Reading an antibody interface with a Methylobacterium DUF1488 protein

A surface that mixes arginines with acidic side chains poses an awkward problem: a charge placed to attract one residue may repel its neighbour, and any polar group buried on binding needs a replacement for the water it loses. The target here, a DUF1488 domain-containing protein from an unclassified Methylobacterium, offers such a surface, along with some exposed backbone and a few nonpolar side chains.

Target sequence: MVRINGGKQAMPLDRSQCGTPRVERGGTYLRWVMRDGDDAVTCRILADTLRELFDGPDADAVDLFLGNQSEVEQAAQERYAAMGAPDGVVELEHIDFI

Starting antibody Fv: VH: EVKLHQSGAELVNPGASVKISCKAPGYPFADPYVEWVKQRPGHGLEWIGEIDLELGEANYNEKFKDKATFTADTSSNTAYMQLSSLTSDDSAVYYCAKDSLIYWGQGTTVTVSS VL: DIELTQSPSSMYASLGERVTITCKASQDIKNLLNWFQQKPGKSPKTLIYHADNLADGVPSRFSGSGSGQDYSLIISSLEFEDMGIYYCLQYKSHPYTFGGGTKLELK

The predicted pose of the binder on its target:
């Protein structure tokens, strides 16, 4: 049975209560951790993709993520459900938000 | 009671190197990073950096980038920090921590003889 | 670097007293702040994470509050075992930084 309250389906990937977003590789990527049960799953998106998606061309990527966290997490959940985490990482792109 | 286990105290000569280990238990931690922290009297607590135990990628505090080198052994769930070119300023207690510094190791005292 | 300013740097308080320790950040840290207690010779013990979540096994007399740049740790009724040094930590941006500490002593 699928629930669609708040626009979220029942997915295996959940927000980590203790995970933190991190800017990595010279500011190129935003990286954060989500959970599949007891397993930690690394998620990643280009900082410039966040800036484009949320209309913040000079904004801090962590601020953009925190301000749009539910939407970004939902995209990660959907991609993970469809493709898993090849190479240990769920990598988001513009297409995951359309 | 979730605890990280660190290697024992070190007494070392100036100019030498030391390598501290930090073994994480099989607890389902929220993320794969191990954080490293320095504590000495009069200087408070300082974040040295972090390493992802699964991917081996590290982030360093700029202040420590020429002092500390992180490595990880995924098979033993153990992180390592090497401190190089030791001086008296490196005498401190060094901690590892997990899950954004929620879970801590017991600390490793490094004493650099004068 | 994000600077955290703790107040007070030290204090005396009586058993049963309500104690408030503050941590002010130099910029908005989006509630990415933890509180720790440290006793002599021991590692830090996490009390509060993400500004207001009580860590497992920590007595309910501890609570956290605040947002933006201004955060507080509250002990509703001081117990003997609450003596020690209290620190805040921000983990919003690298490098992660700690407050200078607040030493809490029994009056």
């Amino acid at each position: 049975m699928v629930r669609i309250n708040g626009g979220k389906q029942a997915m295996p990937l959940d927000r980590s209560q203790c995970g933190t977003p991190r800017v990595e590789r010279g500011g190129t990527y935003l990286r954060w951790v989500m959970r599949d049960g007891d397993d930690a799953v690394t998620c990643r998106i280009l900082a410039d993709t966040l800036r484009e998606l949320f209309d913040g061309p000079d904004a801090d990527a962590v601020d953009l993520f925190l301000g749009n966290q539910s939407e970004v997490e939902q995209a990660a959940q959907e991609r993970y459900a469809a493709m898993g985490a090849p190479d240990g990482v769920v990598e988001l792109e513009h297409i995951d938000f359309i | 009671e979730v605890k990280l286990h660190q290697s024992g105290a070190e007494l070392v000569n100036p100019g030498a190197s030391v390598k501290i280990s930090c073994k994480a238990p099989g607890y389902p931690f929220a993320d794969p990073y191990v954080e490293w922290v320095k504590q000495r009297p009069g200087h408070g607590l300082e974040w040295i950096g972090e390493i992802d135990l699964e991917l081996g990628e590290a982030n360093y505090n700029e202040k420590f980038k020429d002092k500390a080198t992180f490595t990880a052994d995924t098979s033993s769930n153990t992180a390592y920090m090497q401190l190089s070119s030791l001086t008296s300023d490196d005498s401190a207690v060094y901690y590892c921590a997990k899950d954004s510094l929620i879970y801590w190791g017991q600390g490793t005292t490094v004493t650099v003889s004068s | 670097d994000i600077e955290l300013t703790q107040s007070p740097s030290s204090m005396y308080a009586s058993l049963g007293e309500r104690v408030t320790i503050t941590c002010k950040a130099s910029q908005d840290i989006k509630n990415l702040l933890n509180w720790f207690q440290q006793k002599p010779g021991k590692s830090p013990k996490t009390l509060i994470y993400h500004a207001d979540n009580l860590a497992d096994g920590v007595p309910s007399r501890f609570s956290g509050s605040g947002s933006g740049q201004d955060y507080s740790l509250i002990i509703s009724s001081l117990e003997f075992e609450d003596m020690g040094i209290y620190y805040c930590l921000q983990y919003k941006s690298h490098p992660y930084t700690f407050g200078g500490g607040t030493k809490l002593e029994l009056k």

All structures and binding changes described here are computed, not measured. HC and LC mark the antibody's heavy and light chains, each numbered sequentially. Every variant is compared with its parent, the best design up to that point.

Is the HC Y33T variant predicted to bind the target more strongly?

Prediction: No, it appears to bind more weakly. In the parent, this CDR-H1 tyrosine lies against target R22 and R31 and hydrogen-bonds to target E24 and R31. The variant cannot be placed reliably on the target. Threonine keeps a hydroxyl but probably lacks the reach and broad face to replace the ring.

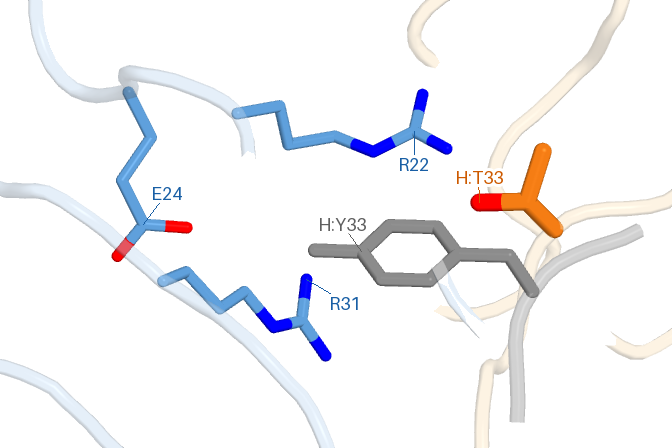
HC Y33T beside target R22, E24 and R31, with the old side chain in gray, the new one in orange and target residues in blue. These views use one predicted model apiece and draw its polar contacts as dashes; only those that persist from model to model count as bonds in the text.

Would I regret ordering LC Y49M, going by predicted binding?

Prediction: Not really; binding is essentially unchanged. This framework tyrosine only grazes target Q17 and C18, and methionine makes no lasting contact. There seems to be little to lose here, and the parent stays.

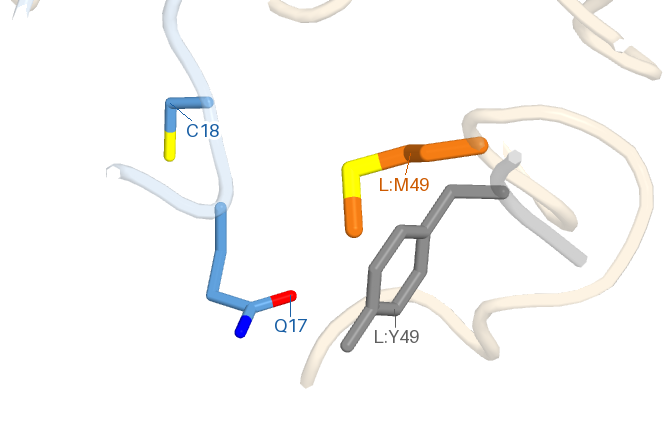
LC Y49M near target Q17 and C18.

What happens to modelled binding when the binder carries HC Y33F and LC Y96F?

Prediction: Binding probably stays level. HC F33 still rests against target R22 and R31, though the hydrogen bonds are gone. In CDR-L3, LC Y96 brushes target T20 and R22, and phenylalanine brushes only R22. Both hydroxyls appear dispensable in this parent, suggesting that the ring matters most at HC 33. The pair is not kept.

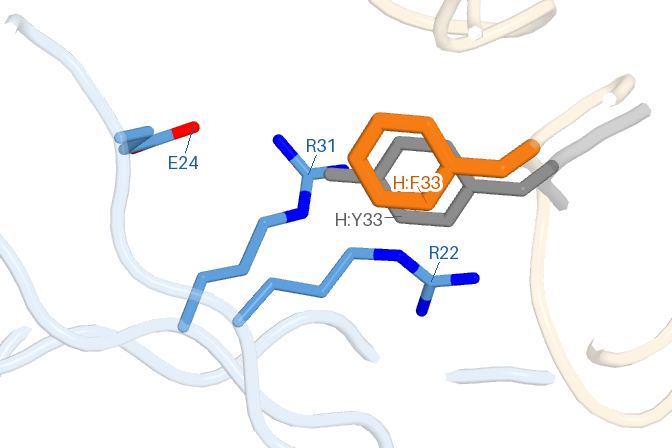
HC Y33F with target R22, E24 and R31.

Assess whether LC K92H damages predicted binding.

Prediction: It doesn't; binding is stable. The CDR-L3 lysine forms salt bridges with target D60 and D63. Histidine instead hydrogen-bonds to D63 and leans on target V62, which may compensate for the lost charge pairs. Lysine stays.

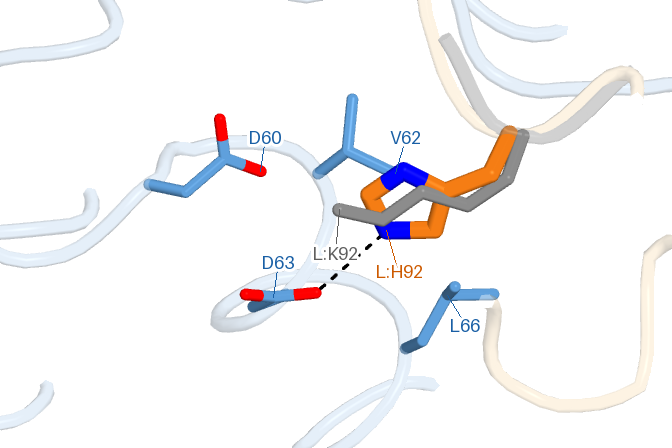
LC K92H among target D60, V62, D63 and L66.

Is the HC Y33I variant expected to bind more strongly?

Prediction: No, it appears weaker. The tyrosine's contacts with target R22, E24 and R31 give way to an uncertain binding arrangement. Nonpolar bulk alone seems insufficient, perhaps because a branched side chain cannot lie along an arginine as a flat ring can.

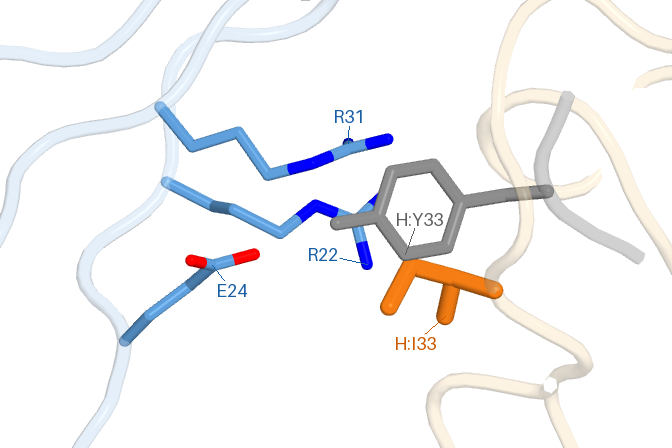
HC Y33I with target R22, E24 and R31.

Is HC Y33E an order I'd regret, judging by computed binding?

Prediction: Probably; binding gets worse. Glutamate could in principle pair with target R22 or R31, but it removes the ring and brings negative charge toward target E24. No dependable pose emerges, so the likeliest lesson is again the missing aromatic face.

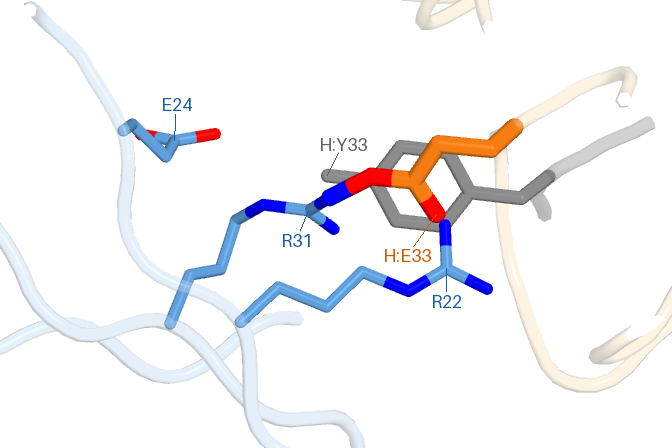
HC Y33E with target R22, E24 and R31.

What happens to predicted binding with LC K30Y and LC Y96W?

Prediction: Binding probably improves by a large margin. In CDR-L1, LC Y30 sits against target L66, as the lysine did. LC W96 turns the tyrosine's glancing touch on target T20 and R22 into real packing, and the backbone of LC Y91 gains a hydrogen bond to T20. The larger ring plausibly fills spare room, but the mutations arrive together and neither can claim the gain alone. Both enter the new parent.

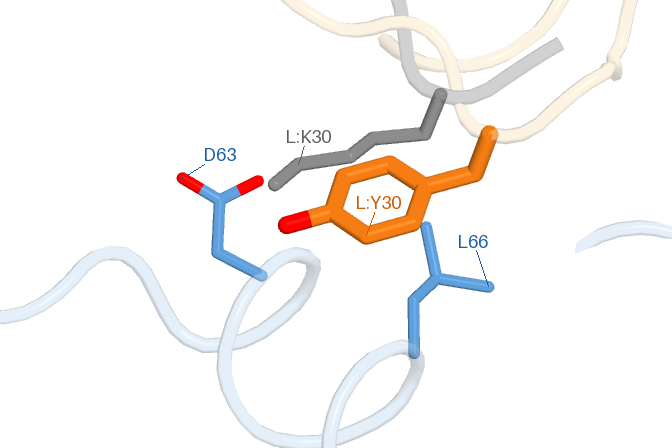
LC K30Y near target D63 and L66.

Assess whether HC A30I with HC D31E harms modelled binding.

Prediction: It doesn't; binding improves. Both lie in CDR-H1. Where alanine only skims the surface, isoleucine nestles against target C18 and V33. Glutamate keeps the aspartate's salt bridge to target R22 and, being one carbon longer, also reaches target G19 and hydrogen-bonds to the backbone of T20, though it no longer rests on V33.

Nearby, HC P32 settles against target R31, LC Y49 meets target C18, and HC E57 no longer sits close to the like-charged target E24. These gains apparently outweigh the loss of HC P28's contact with target D38 and HC F29's backbone hydrogen bond to target R35. The pair is carried forward.

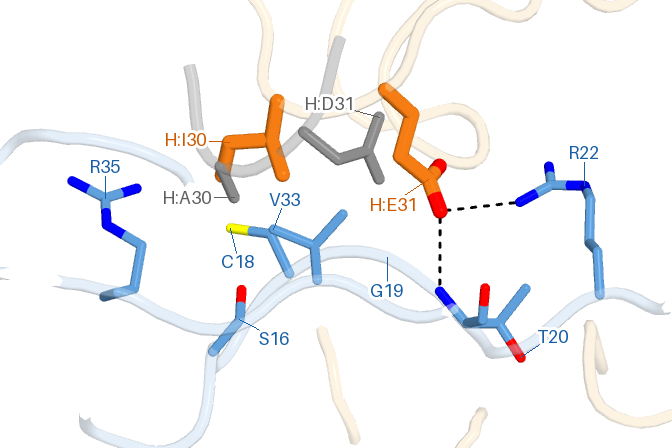
HC A30I and HC D31E with target S16, C18, G19, T20, R22, V33 and R35.

Is the variant with HC E31R and HC E35G predicted to bind more strongly?

Prediction: No, it appears to bind far more weakly. Both glutamates form salt bridges with target R22 in the parent. Glycine offers no replacement, and arginine hydrogen-bonds to target T42 instead as the binder shifts. HC I30 and P32 lose their packing too. Removing two countercharges from R22 while adding a positive charge is a likely cause, though each mutation's share is unknown.

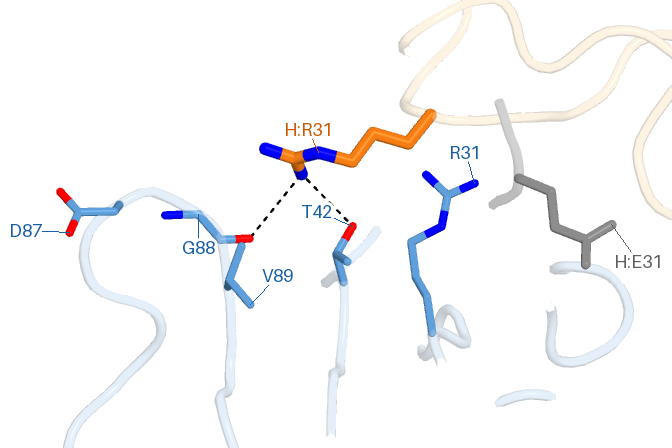
HC E31R with target R31, T42, D87, G88 and V89, the old binder overlaid on the new pose.

On predicted binding, would I regret ordering HC E31D with LC Y30F?

Prediction: Probably; binding declines. Aspartate retains the salt bridge to target R22 but gives up the contacts with G19 and the T20 backbone. Phenylalanine covers target L66 much as tyrosine does. Elsewhere, HC I30 gains contact with target R35, while HC D52 comes close to target E24, acid against acid. The lost contacts and this repulsion may both contribute.

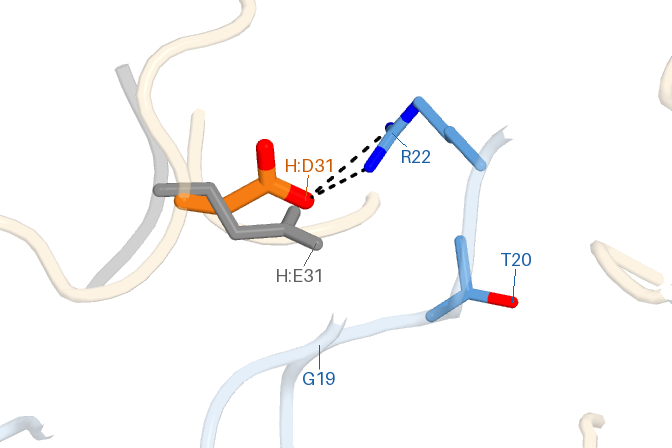
HC E31D with target G19, T20 and R22.

How does computed binding respond to LC N53S?

Prediction: Binding probably deteriorates. This CDR-L2 asparagine hydrogen-bonds to target Q17, whereas serine holds no stable contact. With no other mutation present, the simplest reading is that serine is too short to preserve a useful bond.

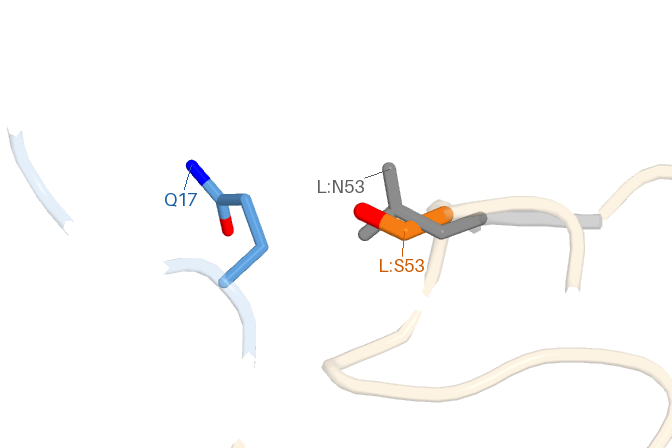
LC N53S beside target Q17.

Assess whether HC I30P with HC S100Y damages expected binding.

Prediction: It does; binding suffers badly. Proline loses the isoleucine's snug fit on target C18 and V33. In CDR-H3, tyrosine replaces a lightly touching serine, contacts target C18, T20 and R22, and hydrogen-bonds to the C18 and T20 backbone. LC L32 also reaches T20. However, HC E31 loses its hold on G19 and T20, and HC I102 leaves C18. The new ring may displace better contacts, or proline may distort CDR-H1.

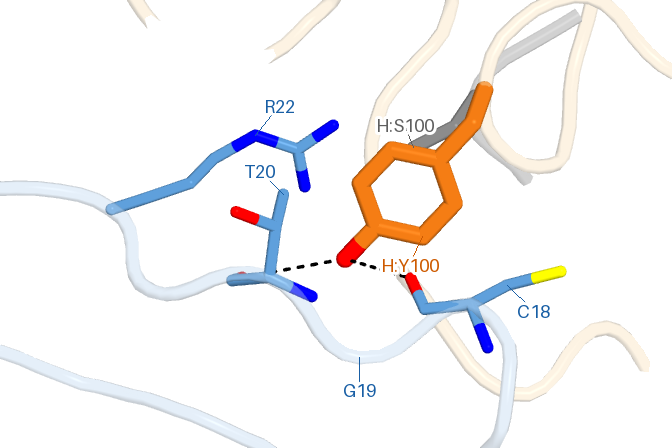
HC S100Y with target C18, G19, T20 and R22.

Is the variant with HC E31D and LC Y30K predicted to bind more strongly?

Prediction: No, it appears comparable. This time the pose shifts, and aspartate holds both target R22 and the T20 backbone. Lysine lies against target D63 and L66. The backbones of HC F29 and I30 gain hydrogen bonds to target R35, while packing around C18, R31 and V33 is partly lost or rearranged. Neither HC E31 nor LC Y30 seems indispensable when the interface can adjust, but the parent keeps both.

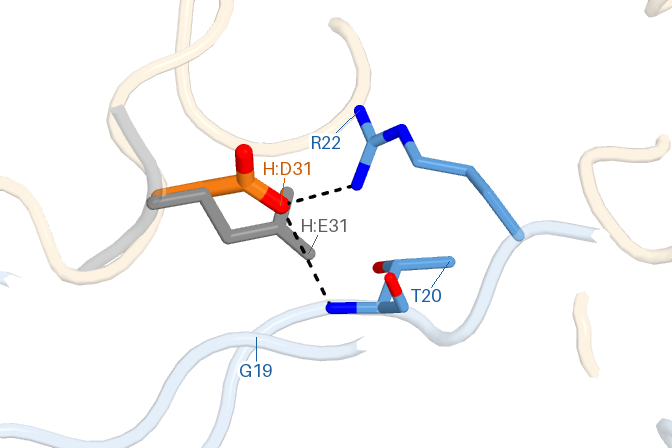
HC E31D with target G19, T20 and R22, the old binder superimposed on the new pose.

Would the binding calculation make me regret ordering HC S100P with LC K92N?

Prediction: Probably; binding gets much worse. In the parent, HC S100 lightly touches target G19, T20 and R22, while LC K92 pairs with target D63 and rests on L66. The variant has no trustworthy pose, so contacts cannot explain the drop. Since histidine is tolerated at LC 92, a proline constraining CDR-H3 is a reasonable but unproven suspect.

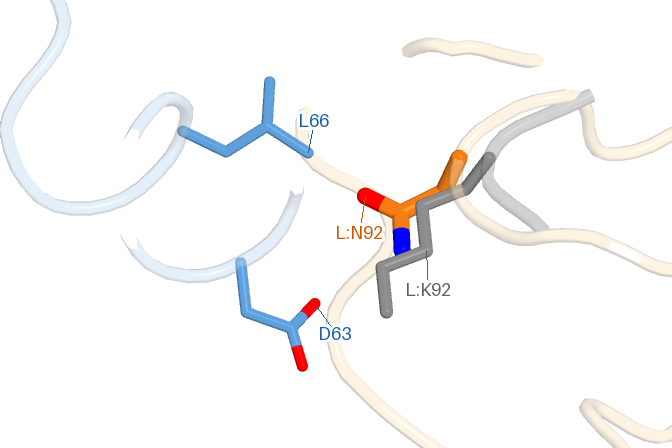
LC K92N near target D63 and L66.

What becomes of modelled binding with HC Y33L and HC S100N?

Prediction: Binding probably weakens. Leucine still lies against target R22, and asparagine adds hydrogen bonds to R22 and the target C18 backbone. Yet HC I30, E31 and P32 lose contact with target V33, G19 and R31, respectively. Losing the ring may loosen CDR-H1, or the larger residue at HC 100 may crowd it.

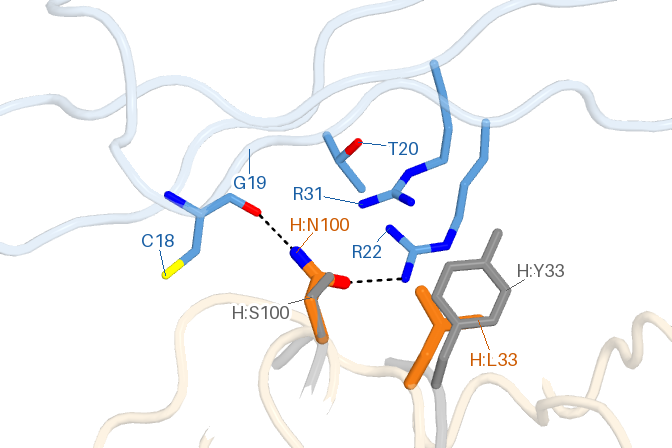
HC S100N and HC Y33L with target C18, G19, T20, R22 and R31.

Assess whether HC D52N damages predicted binding.

Prediction: It doesn't; binding improves greatly. This CDR-H2 aspartate pairs with target R31 in the starting design but has no consistent partner in the parent. Asparagine hydrogen-bonds to target E24. HC Y33 now hydrogen-bonds to and lies against E24, and HC L55 closes in on it too. Replacing a negative charge with a similarly sized hydrogen-bond donor probably lets these residues gather around the target's acid. This variant becomes the parent.

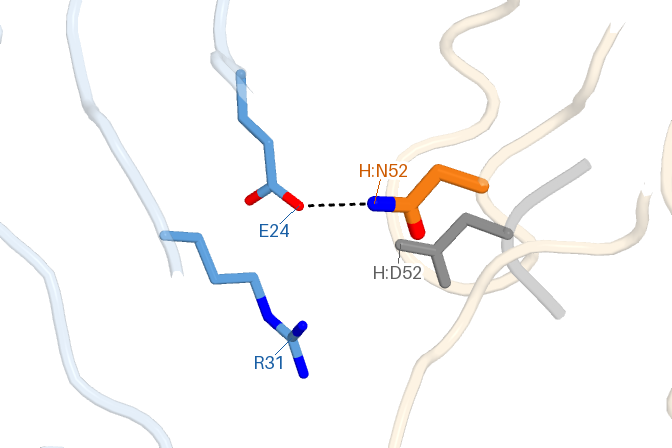
HC D52N with target E24 and R31.

Is the HC P28V variant expected to bind more strongly?

Prediction: No, it appears comparable. Neither proline nor valine keeps in contact with the target from this CDR-H1 position, which now lies outside the interface. Proline stays.

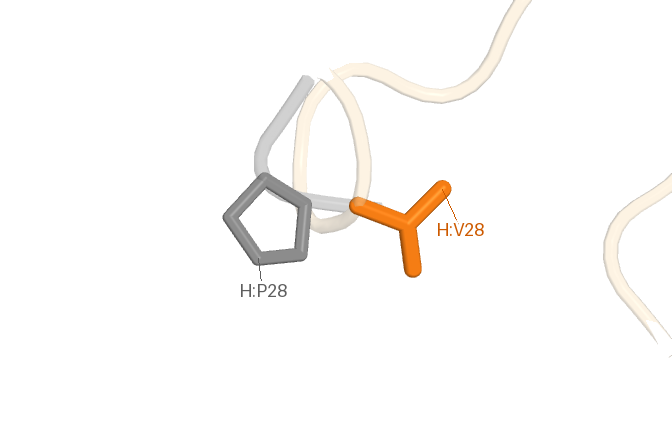
HC P28V, with no target residue close enough to draw.

Is HC E50D with LC K92M an order I'd regret, in terms of predicted binding?

Prediction: Not really; binding holds about steady. In CDR-H2, aspartate preserves the salt bridge to target R22 but loses the glutamate's packing against it. Methionine keeps the contact with target L66 and forfeits the salt bridge to D63. New hydrogen bonds, from HC E57 to the target G26 backbone and from HC S100 to R22, may offset these losses. The parent is retained.

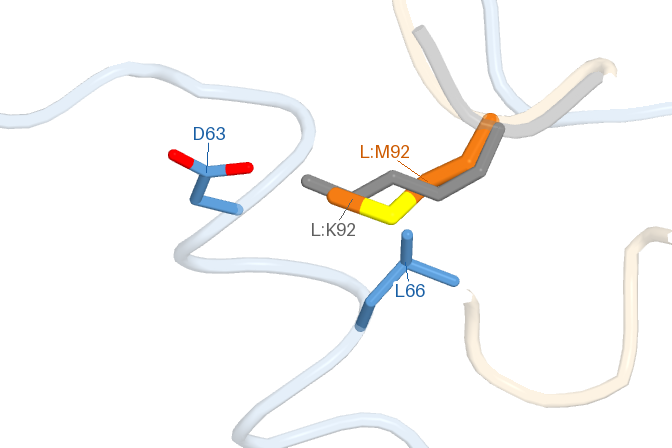
LC K92M near target D63 and L66.

The best design overall carries HC A30I, D31E and D52N with LC K30Y and Y96W. It is predicted to bind far better than the starting antibody, and its interface is modelled with confidence.

Final sequence: VH: EVKLHQSGAELVNPGASVKISCKAPGYPFIEPYVEWVKQRPGHGLEWIGEINLELGEANYNEKFKDKATFTADTSSNTAYMQLSSLTSDDSAVYYCAKDSLIYWGQGTTVTVSS VL: DIELTQSPSSMYASLGERVTITCKASQDIYNLLNWFQQKPGKSPKTLIYHADNLADGVPSRFSGSGSGQDYSLIISSLEFEDMGIYYCLQYKSHPWTFGGGTKLELK

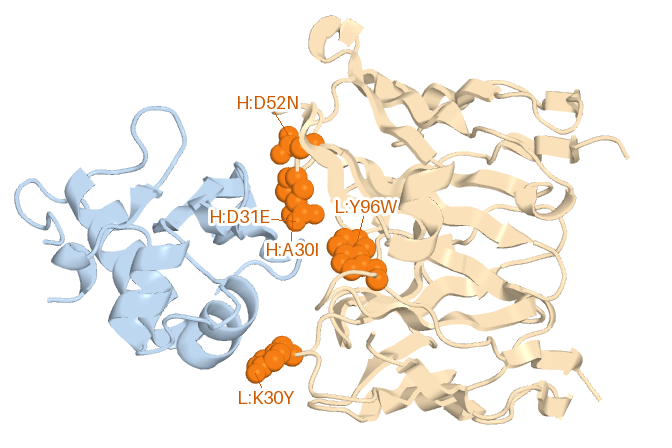
The final complex, with the target in pale blue, the binder in pale orange and side chains that differ from the start as orange spheres.

The predictions favor a binder that surrounds target R22 with acids at HC 31, 35 and 50 and an aromatic ring at HC 33, with LC W96 against R22 and T20. Beside this acidic cluster, target E24 is better met by a neutral hydrogen-bond donor at HC 52. Target Q17 favors the reach of asparagine at LC 53, and the best design covers target C18 and V33 with isoleucine at HC 30. LC 30 and 92, facing target L66 and D63, accept more varied side chains.

The predictions argue against nonaromatic residues at HC 33 and against stripping acids from around R22. They also suggest keeping serine at HC 100, although every replacement there comes with a second mutation. New hydrogen bonds are no sure gain when neighbouring residues lose their fit.